Side-chain swaps in a nanobody against an archaeal CBS domain protein

The target is a CBS domain-containing protein from Archaeoglobi.

Target sequence: MRVEEIMNKRVEFVGPDITVLEVIEKIVNKRIRVVVVRFKEGEYGVITIRDIVFKCLAKGADPEAMKAHEIASKPIIAVEKGTSLKDLISIMERSKISNVFVKEGDKIIGYVSLTEVIAGYLIGRLL

Starting nanobody, numbered sequentially like the target: EVQLVESGGGLVQAGGSLRLSCVASGIDIDGRLMAWYRQPPGNERDWVATIAANVLQYADSVKGRFTVSRDNAKNTLYLQMNSLEPEDTATYYCWDKEADIWGQGTLVTVSS

Computed backbone of the complex, before any changes:
Amino acid sequence: MRVEEIMNKRVEFVGPDITVLEVIEKIVNKRIRVVVVRFKEGEYGVITIRDIVFKCLAKGADPEAMKAHEIASKPIIAVEKGTSLKDLISIMERSKISNVFVKEGDKIIGYVSLTEVIAGYLIGRLL
Amino acid sequence: EVQLVESGGGLVQAGGSLRLSCVASGIDIDGRLMAWYRQPPGNERDWVATIAANVLQYADSVKGRFTVSRDNAKNTLYLQMNSLEPEDTATYYCWDKEADIWGQGTLVTVSS
């Protein structure tokens, strides 16, 4: 099973200077779970729902004043399309990371979290 | 108890090469997400390179010139820097994501 067969394709890209409120609106309106922050060519960070809750809302910060770059996590880790699920799980375990992005050339086309891994397991049982 | 110590910086002429080392103690670096950053004089810290398991990633400005690697037996992260340019002048730091610690840095000066 390859990573692109189970990946979440719902990835939104934003600049570092949009507000956290704008990020929240994108997450809710587009029904997505992550946003990729493009800092400059080749440099990306990620904002998850968890980042918004714990780095902004829990601290009492104003999401209209706080910028995406202030809560984004860097760096992201990406693997090529065609990478096996077994190899991706090994990367997650060895590097102690729970989100890995999928790229095709220089383009990010999706991501795999632990949710996608478990869902992929169920799919593999049905096949 | 976790420490990262960079070394190998110095003065080098444009076009030259240097190898930076980051010796870790208190952790086993095998497989860990670690990175090199640099802070040019008067500027903010910029990402240079990342290693996570067998995944290597580089900033566009250093691709093809810099190589990150590690020697698990020596518990050491390396940055091989080739074809150095004056714009590479900076203090170089290694960083470990899980422990969220930085080394003290090593200065690289590239003269024209």
């Amino acid at each position: 099973m390859r990573v692109e067969e189970i990946m979440n394709k719902r990835v939104e890209f934003v600049g570092p200077d949009i507000t956290v409120l704008e990020v929240i609106e994108k997450i809710v309106n587009k029904r997505i779970r992550v946003v990729v922050v493009r800092f400059k060519e080749g440099e990306y960070g990620v904002i998850t729902i968890r980042d918004i809750v714990f780095k902004c809302l829990a601290k009492g910060a104003d999401p209209e004043a706080m910028k995406a770059h202030e809560i984004a996590s860097k760096p992201i880790i990406a693997v090529e399309k065609g990478t096996s699920l077994k190899d991706l799980i090994s990367i997650m375990e060895r590097s102690k990371i729970s989100n890995v992005f999928v790229k095709e050339g220089d383009k990010i086309i999706g991501y795999v979290s632990l949710t996608e891994v478990i869902a992929g397991y169920l799919i593999g049982r049905l096949l | 108890e976790v420490q990262l110590v960079e070394s190998g910086g110095g003065l080098v002429q444009a076009g030259g090469s240097l190898r930076l080392s980051c010796v870790a103690s208190g952790i086993d670096i095998d497989g860990r997400l670690m990175a090199w950053y640099r802070q040019p004089p008067g500027n903010e810290r910029d990402w240079v390179a990342t290693i996570a398991a067998n995944v290597l990633q580089y900033a566009d400005s250093v691709k093809g010139r810099f190589t990150v690697s590690r020697d698990n037996a020596k518990n050491t992260l390396y940055l091989q820097m080739n074809s150095l340019e004056p714009e590479d002048t900076a203090t170089y730091y290694c960083w470990d994501k899980e422990a969220d610690i930085w080394g003290q840095g090593t200065l690289v000066t590239v003269s024209s």

All structures and binding effects here were computed, and none was measured.

The first trial was T50I, and the variant's predicted interaction lost a great deal of strength against the running best, then the starting design. The binder's T50, in CDR2, had rested against the target's P75, whereas the isoleucine variant could not be placed reliably. Isoleucine replaces the hydroxyl with extra hydrocarbon, so the site may need polarity, a small side chain, or both.

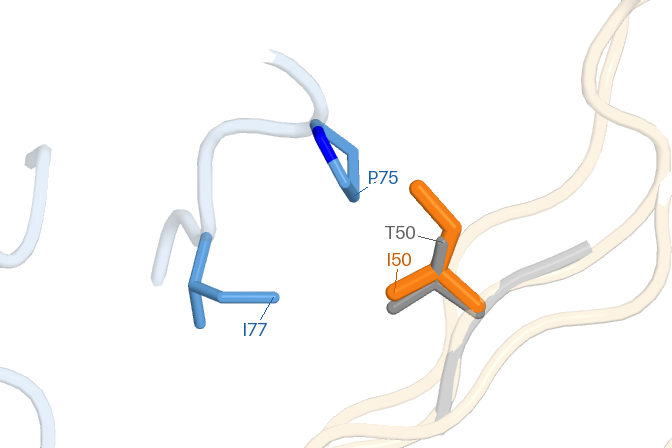
T50I, overlaid on the earlier pose, near target P75 and I77, with the old side chain gray, the new one orange and target residues blue. Only one of the repeated predictions is pictured each time, with dashes for its possible hydrogen bonds; some don't hold up in repeat predictions, and the text doesn't count them.

The R32Y variant was predicted to be a much worse binder than the running best. R32, in CDR1, had only grazed the target's R94, S95 and K96, yet tyrosine left the binding mode uncertain. Such light contacts don't explain the drop, though a rigid ring may fit less easily than a flexible chain.

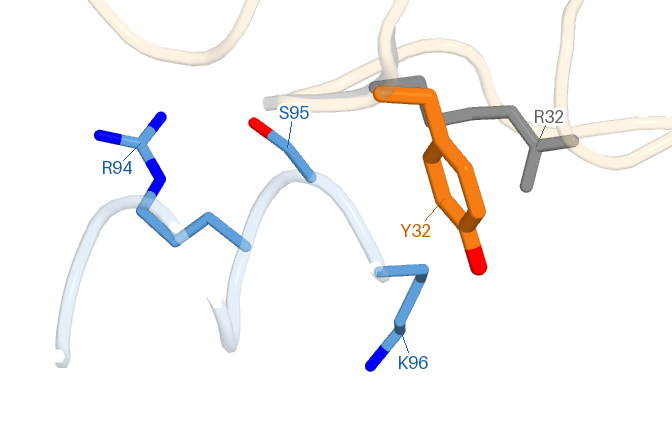
R32Y beside target R94, S95 and K96.

With Q57K, modelled binding came out far weaker than for the running best. Q57, in CDR2, had hydrogen-bonded to the backbone of the target's I76 and A78 while lying against I77. The lysine variant had no dependable pose. A glutamine amide both donates and accepts hydrogen bonds, which suits an exposed strand edge, and lysine, only a donor, probably couldn't stand in.

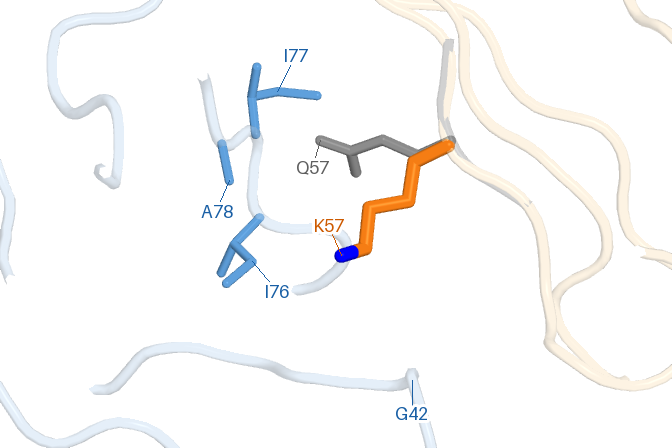
Q57K, overlaid on the earlier pose, with target I76, I77 and A78.

G31K + L33R, both in CDR1, gave a predicted binder far poorer than the running best. The binder's G31 had made a backbone hydrogen bond to the target's S95, and L33 had covered P75 and I77. Afterwards no clear pose emerged. Losing glycine's flexibility or putting a charge on a hydrophobic patch could each be responsible.

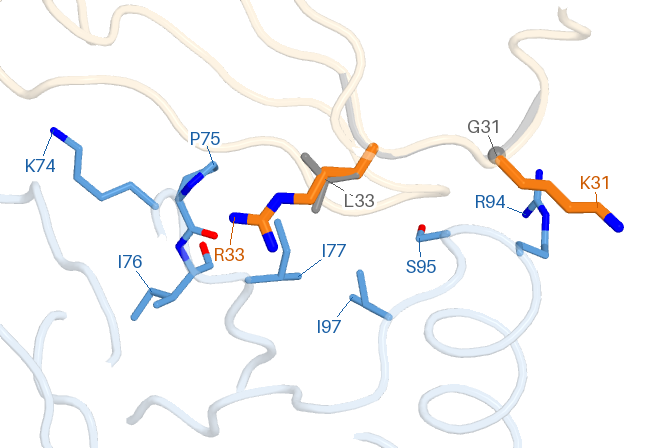
G31K + L33R, overlaid on the earlier pose, near target P75, I77 and S95.

In the model, the K97R + E98L variant looked like a worse binder than the running best. In CDR3, the binder's position 97 went from brushing the target's K74 to brushing I97, and L98 leaned on the target's K96 as E98 had. Removing a negative charge beside that lysine may have hurt, but the trial didn't separate the swaps.

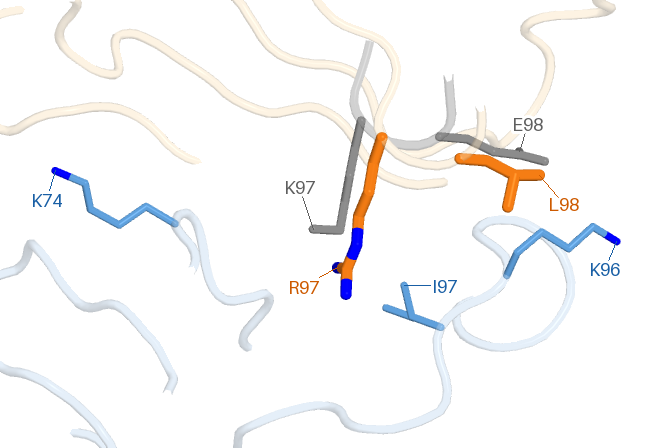
K97R + E98L with target K74, K96 and I97.

If I had to sum up the prediction for D30L in a word, it'd be worse. D30, in CDR1, had formed a salt bridge with R94 on a target helix. Leucine cannot pair with arginine that way, which plausibly explains the setback and the variant's uncertain placement.

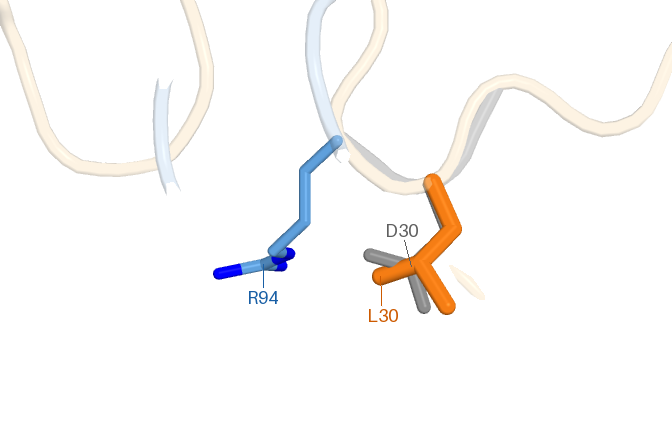
D30L, overlaid on the earlier pose, beside target R94.

The interaction made by the R32Q + A53V variant gained a great deal of predicted strength over the running best. Where R32 had only skimmed the surface, Q32 hydrogen-bonded to the target's K96. In CDR2, V53 kept alanine's packing against the target's I91 and R94 but lost its backbone hydrogen bond to S95. Elsewhere, the binder's framework residues D60 and S61 gained backbone hydrogen bonds with the target's E41, while its V55 lost touch with I91.

Glutamine may have eased repulsion near the target's R94 and K96, and valine may have filled the space against the helix better, but neither was tested alone. This variant became the running best, and both swaps were carried forward.

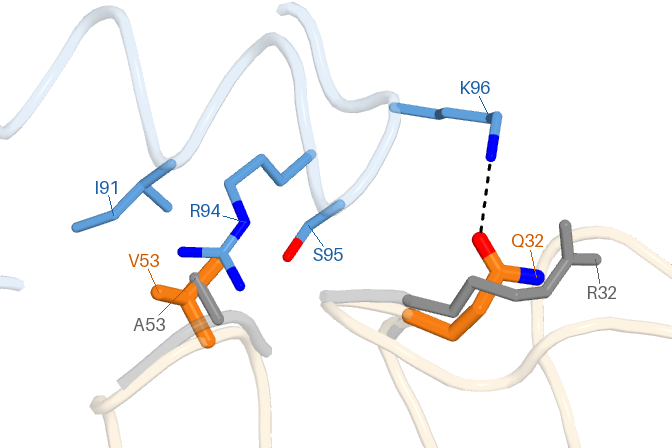
R32Q + A53V with target I91, R94, S95 and K96.

Next came K97R alone, which was computed to be a much worse binder than the new running best. The binder's K97 by now sat against the target's I97, and with arginine the pose became doubtful. The charge was unchanged, so the broader guanidinium group may have been the trouble.

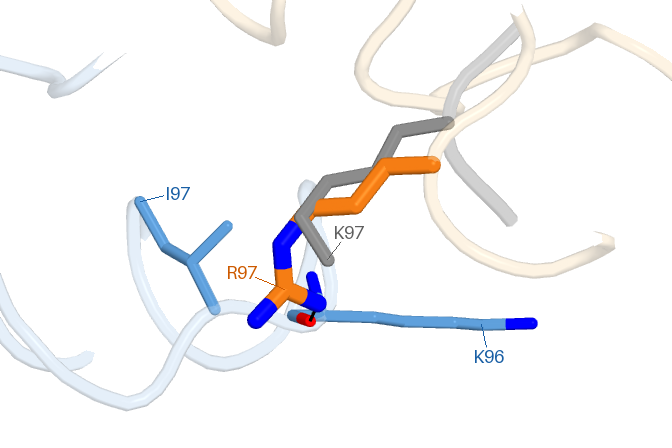
K97R near target K96 and I97.

With E98Y, predicted binding came out far weaker than for the running best. The binder's E98 had both packed against the target's K96 and formed a salt bridge with it. The tyrosine variant found no trustworthy placement, perhaps because a bulky neutral ring couldn't replace that charge pairing.

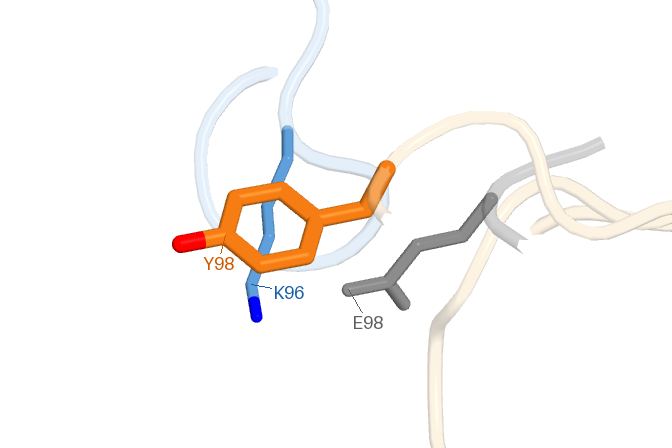
E98Y beside target K96.

T50F in the binder was, by prediction, far poorer than the running best. Threonine's contact with the target's P75 gave way to an unresolved pose. Aromatic rings often stack well on proline, but here phenylalanine, like isoleucine, was probably too large or too nonpolar.

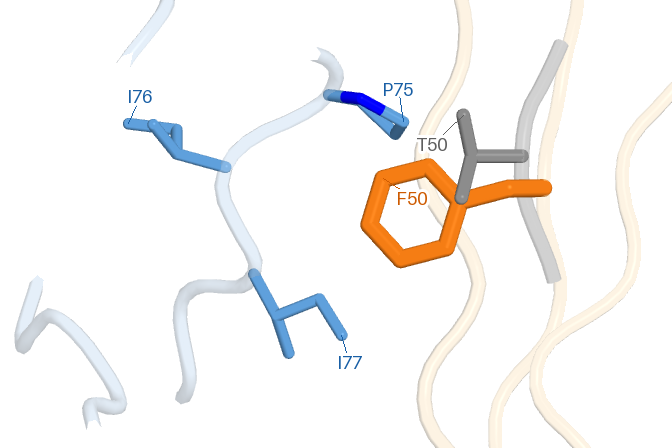
T50F with target P75, I76 and I77.

The G31A + T50A variant looked like a much worse binder than the running best in the calculations. Neither G31's backbone bond to the target's S95 nor T50's contact with P75 could be followed into a reliable pose. Even a methyl group can restrict a glycine-dependent loop, and alanine at 50 drops the hydroxyl, so either swap could have mattered.

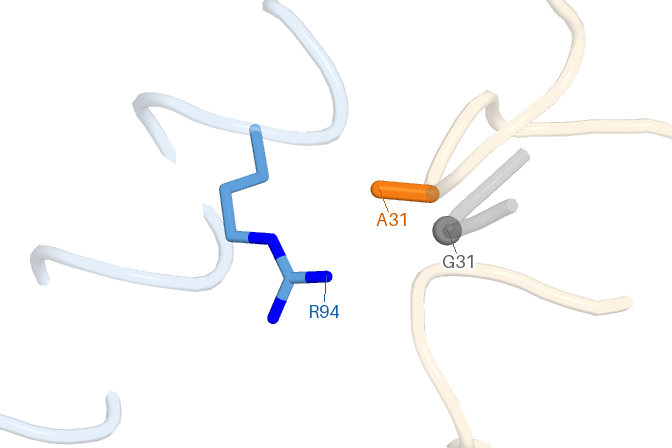
G31A near target R94.

The short verdict on L33Q + A52R would be much worse, as predicted against the running best. The binder's L33 had lain over the target's P75 and I77, with A52 of CDR2 also against I77. The variant had no well-defined pose. Together the swaps brought polarity and bulk to a hydrophobic patch, a likely mismatch.

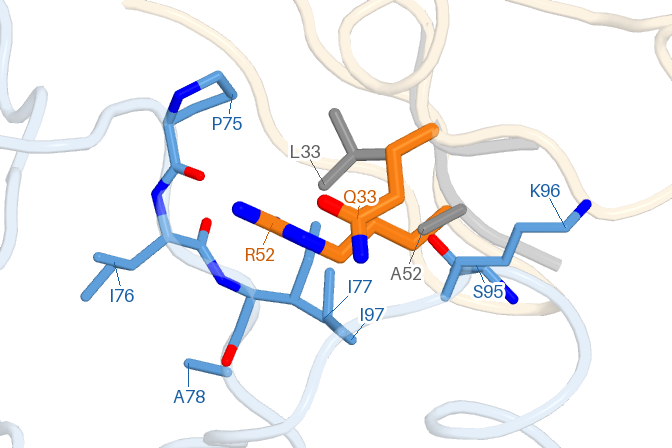
L33Q + A52R, overlaid on the earlier pose, with target P75, I76 and I77.

The modelled interaction of the N54D + E98L variant lost much strength against the running best. N54, in CDR2, had hardly reached the target's I91, while E98 held the salt bridge to K96. The variant's position was uncertain. Losing that bridge would fit the E98Y result, although the new charge at 54 can't be ruled out.

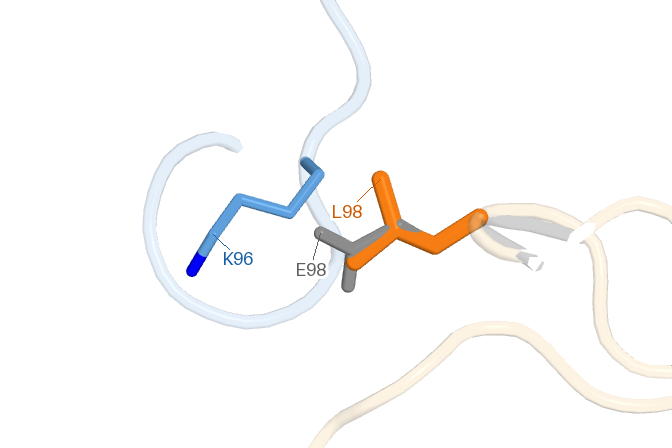
E98L beside target K96.

The L33W + T50Y variant was expected to be a far worse binder than the running best. Both original binder residues had touched the target's P75, and L33 also I77. No convincing pose remained, and I suspect two large rings crowded the same small patch.

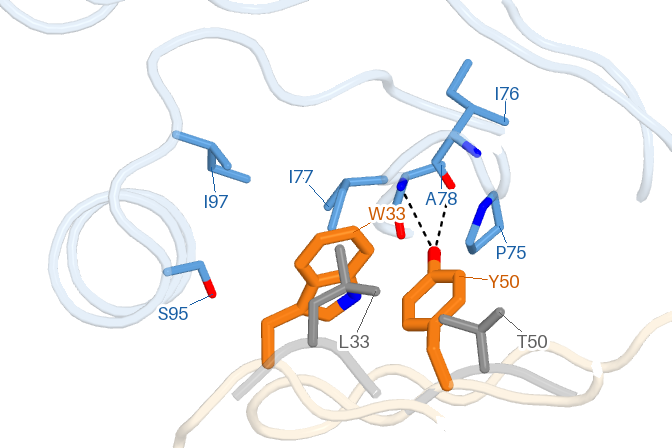
L33W + T50Y with target P75, I76 and I77.

With T50N, computed binding came out stronger than for the running best. The binder's N50 rested against the target's P75 just as threonine had, so the contacts don't explain the gain. Given the isoleucine and phenylalanine results, a compact polar side chain seems to suit this spot. T50N joined R32Q + A53V in the running best.

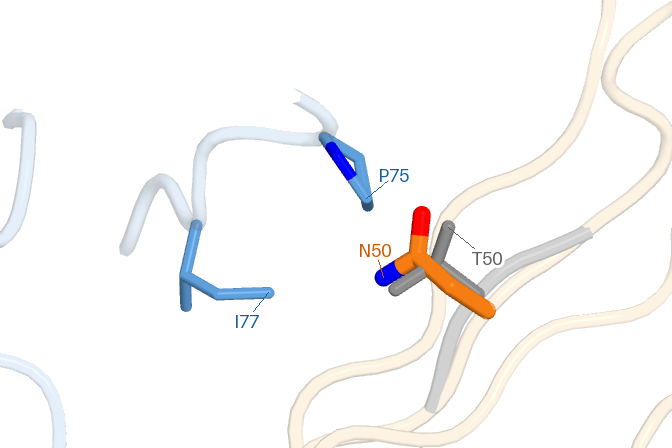
T50N near target P75 and I77.

D30Q + G31W in CDR1 made for a far poorer predicted binder than the running best. D30 had supplied the salt bridge to the target's R94, and G31 the backbone bond to S95. The variant couldn't be positioned with any certainty. Glutamine removes the charge and tryptophan adds great bulk, and their effects can't be told apart here.

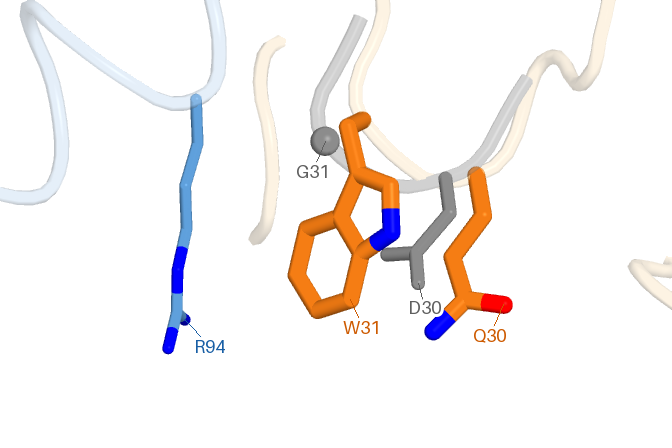
D30Q + G31W beside target R94.

The A52Y + V55R variant looked, in prediction, like a much worse binder than the running best. Both CDR2 residues had nestled against the target's I77, and their replacements left the pose unsettled. A large ring and a long charged chain probably didn't fit where small hydrophobic groups had.

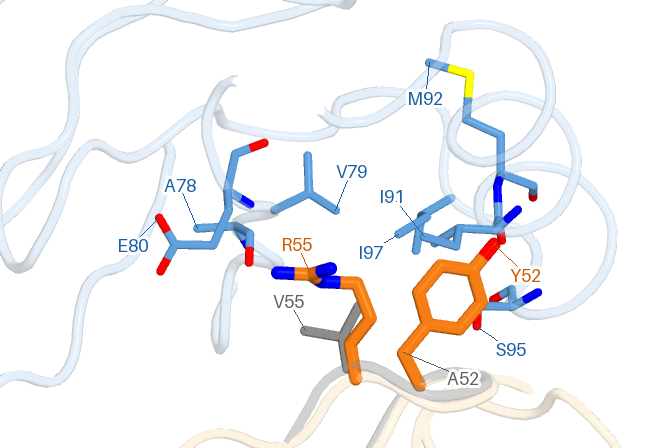
A52Y + V55R, overlaid on the earlier pose, near target A78, V79 and I91.

The best design overall carried R32Q + T50N + A53V. It was predicted to bind far better than the start, and its modelled interface was well defined.

Final sequence: EVQLVESGGGLVQAGGSLRLSCVASGIDIDGQLMAWYRQPPGNERDWVANIAVNVLQYADSVKGRFTVSRDNAKNTLYLQMNSLEPEDTATYYCWDKEADIWGQGTLVTVSS

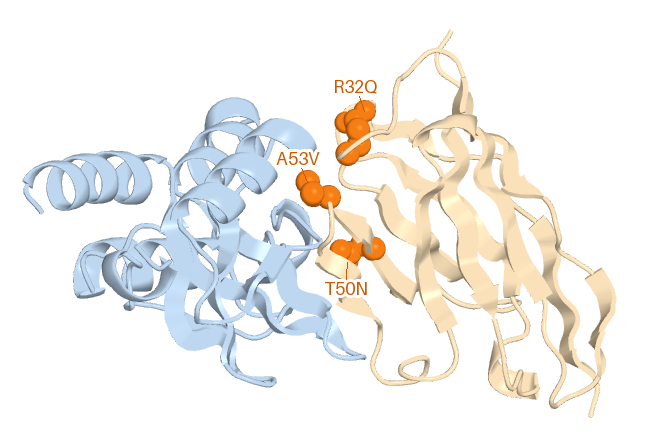
The final complex, with the target pale blue, the binder pale orange and the side chains changed from the start as orange spheres.

For this target, the predictions favor modestly sized side chains around its P75 and I77: hydrophobic L33, A52 and V55 on the binder, with compact, polar N50, and W95 also against P75. Beside these, they favor the amide of Q57 for the backbone of the target's I76 and A78.

Along the target's I91 to I97 stretch, they favor an acidic binder residue at 30 for R94, glycine at 31 bonding to S95, and valine at 53 against I91 and R94 together with glutamine at 32. The binder's K97 suited the target's I97, and E98 suited K96. However, the final model no longer showed E98's salt bridge or Q32's hydrogen bond to K96, so those details are less certain.

The binder's framework and the end of CDR2 also contributed, with D46 pairing with the target's K40, Y37 and W47 meeting E43, and A59, D60 and S61 engaging E41, though none of these was swapped. The predictions argue against larger hydrophobic residues at 50, bulk or charge over P75 and I77, removing the acids at 30 and 98, lysine at 57, tyrosine at 32 and arginine at 97. Replacing G31 also fared badly, but was only ever tried alongside another swap.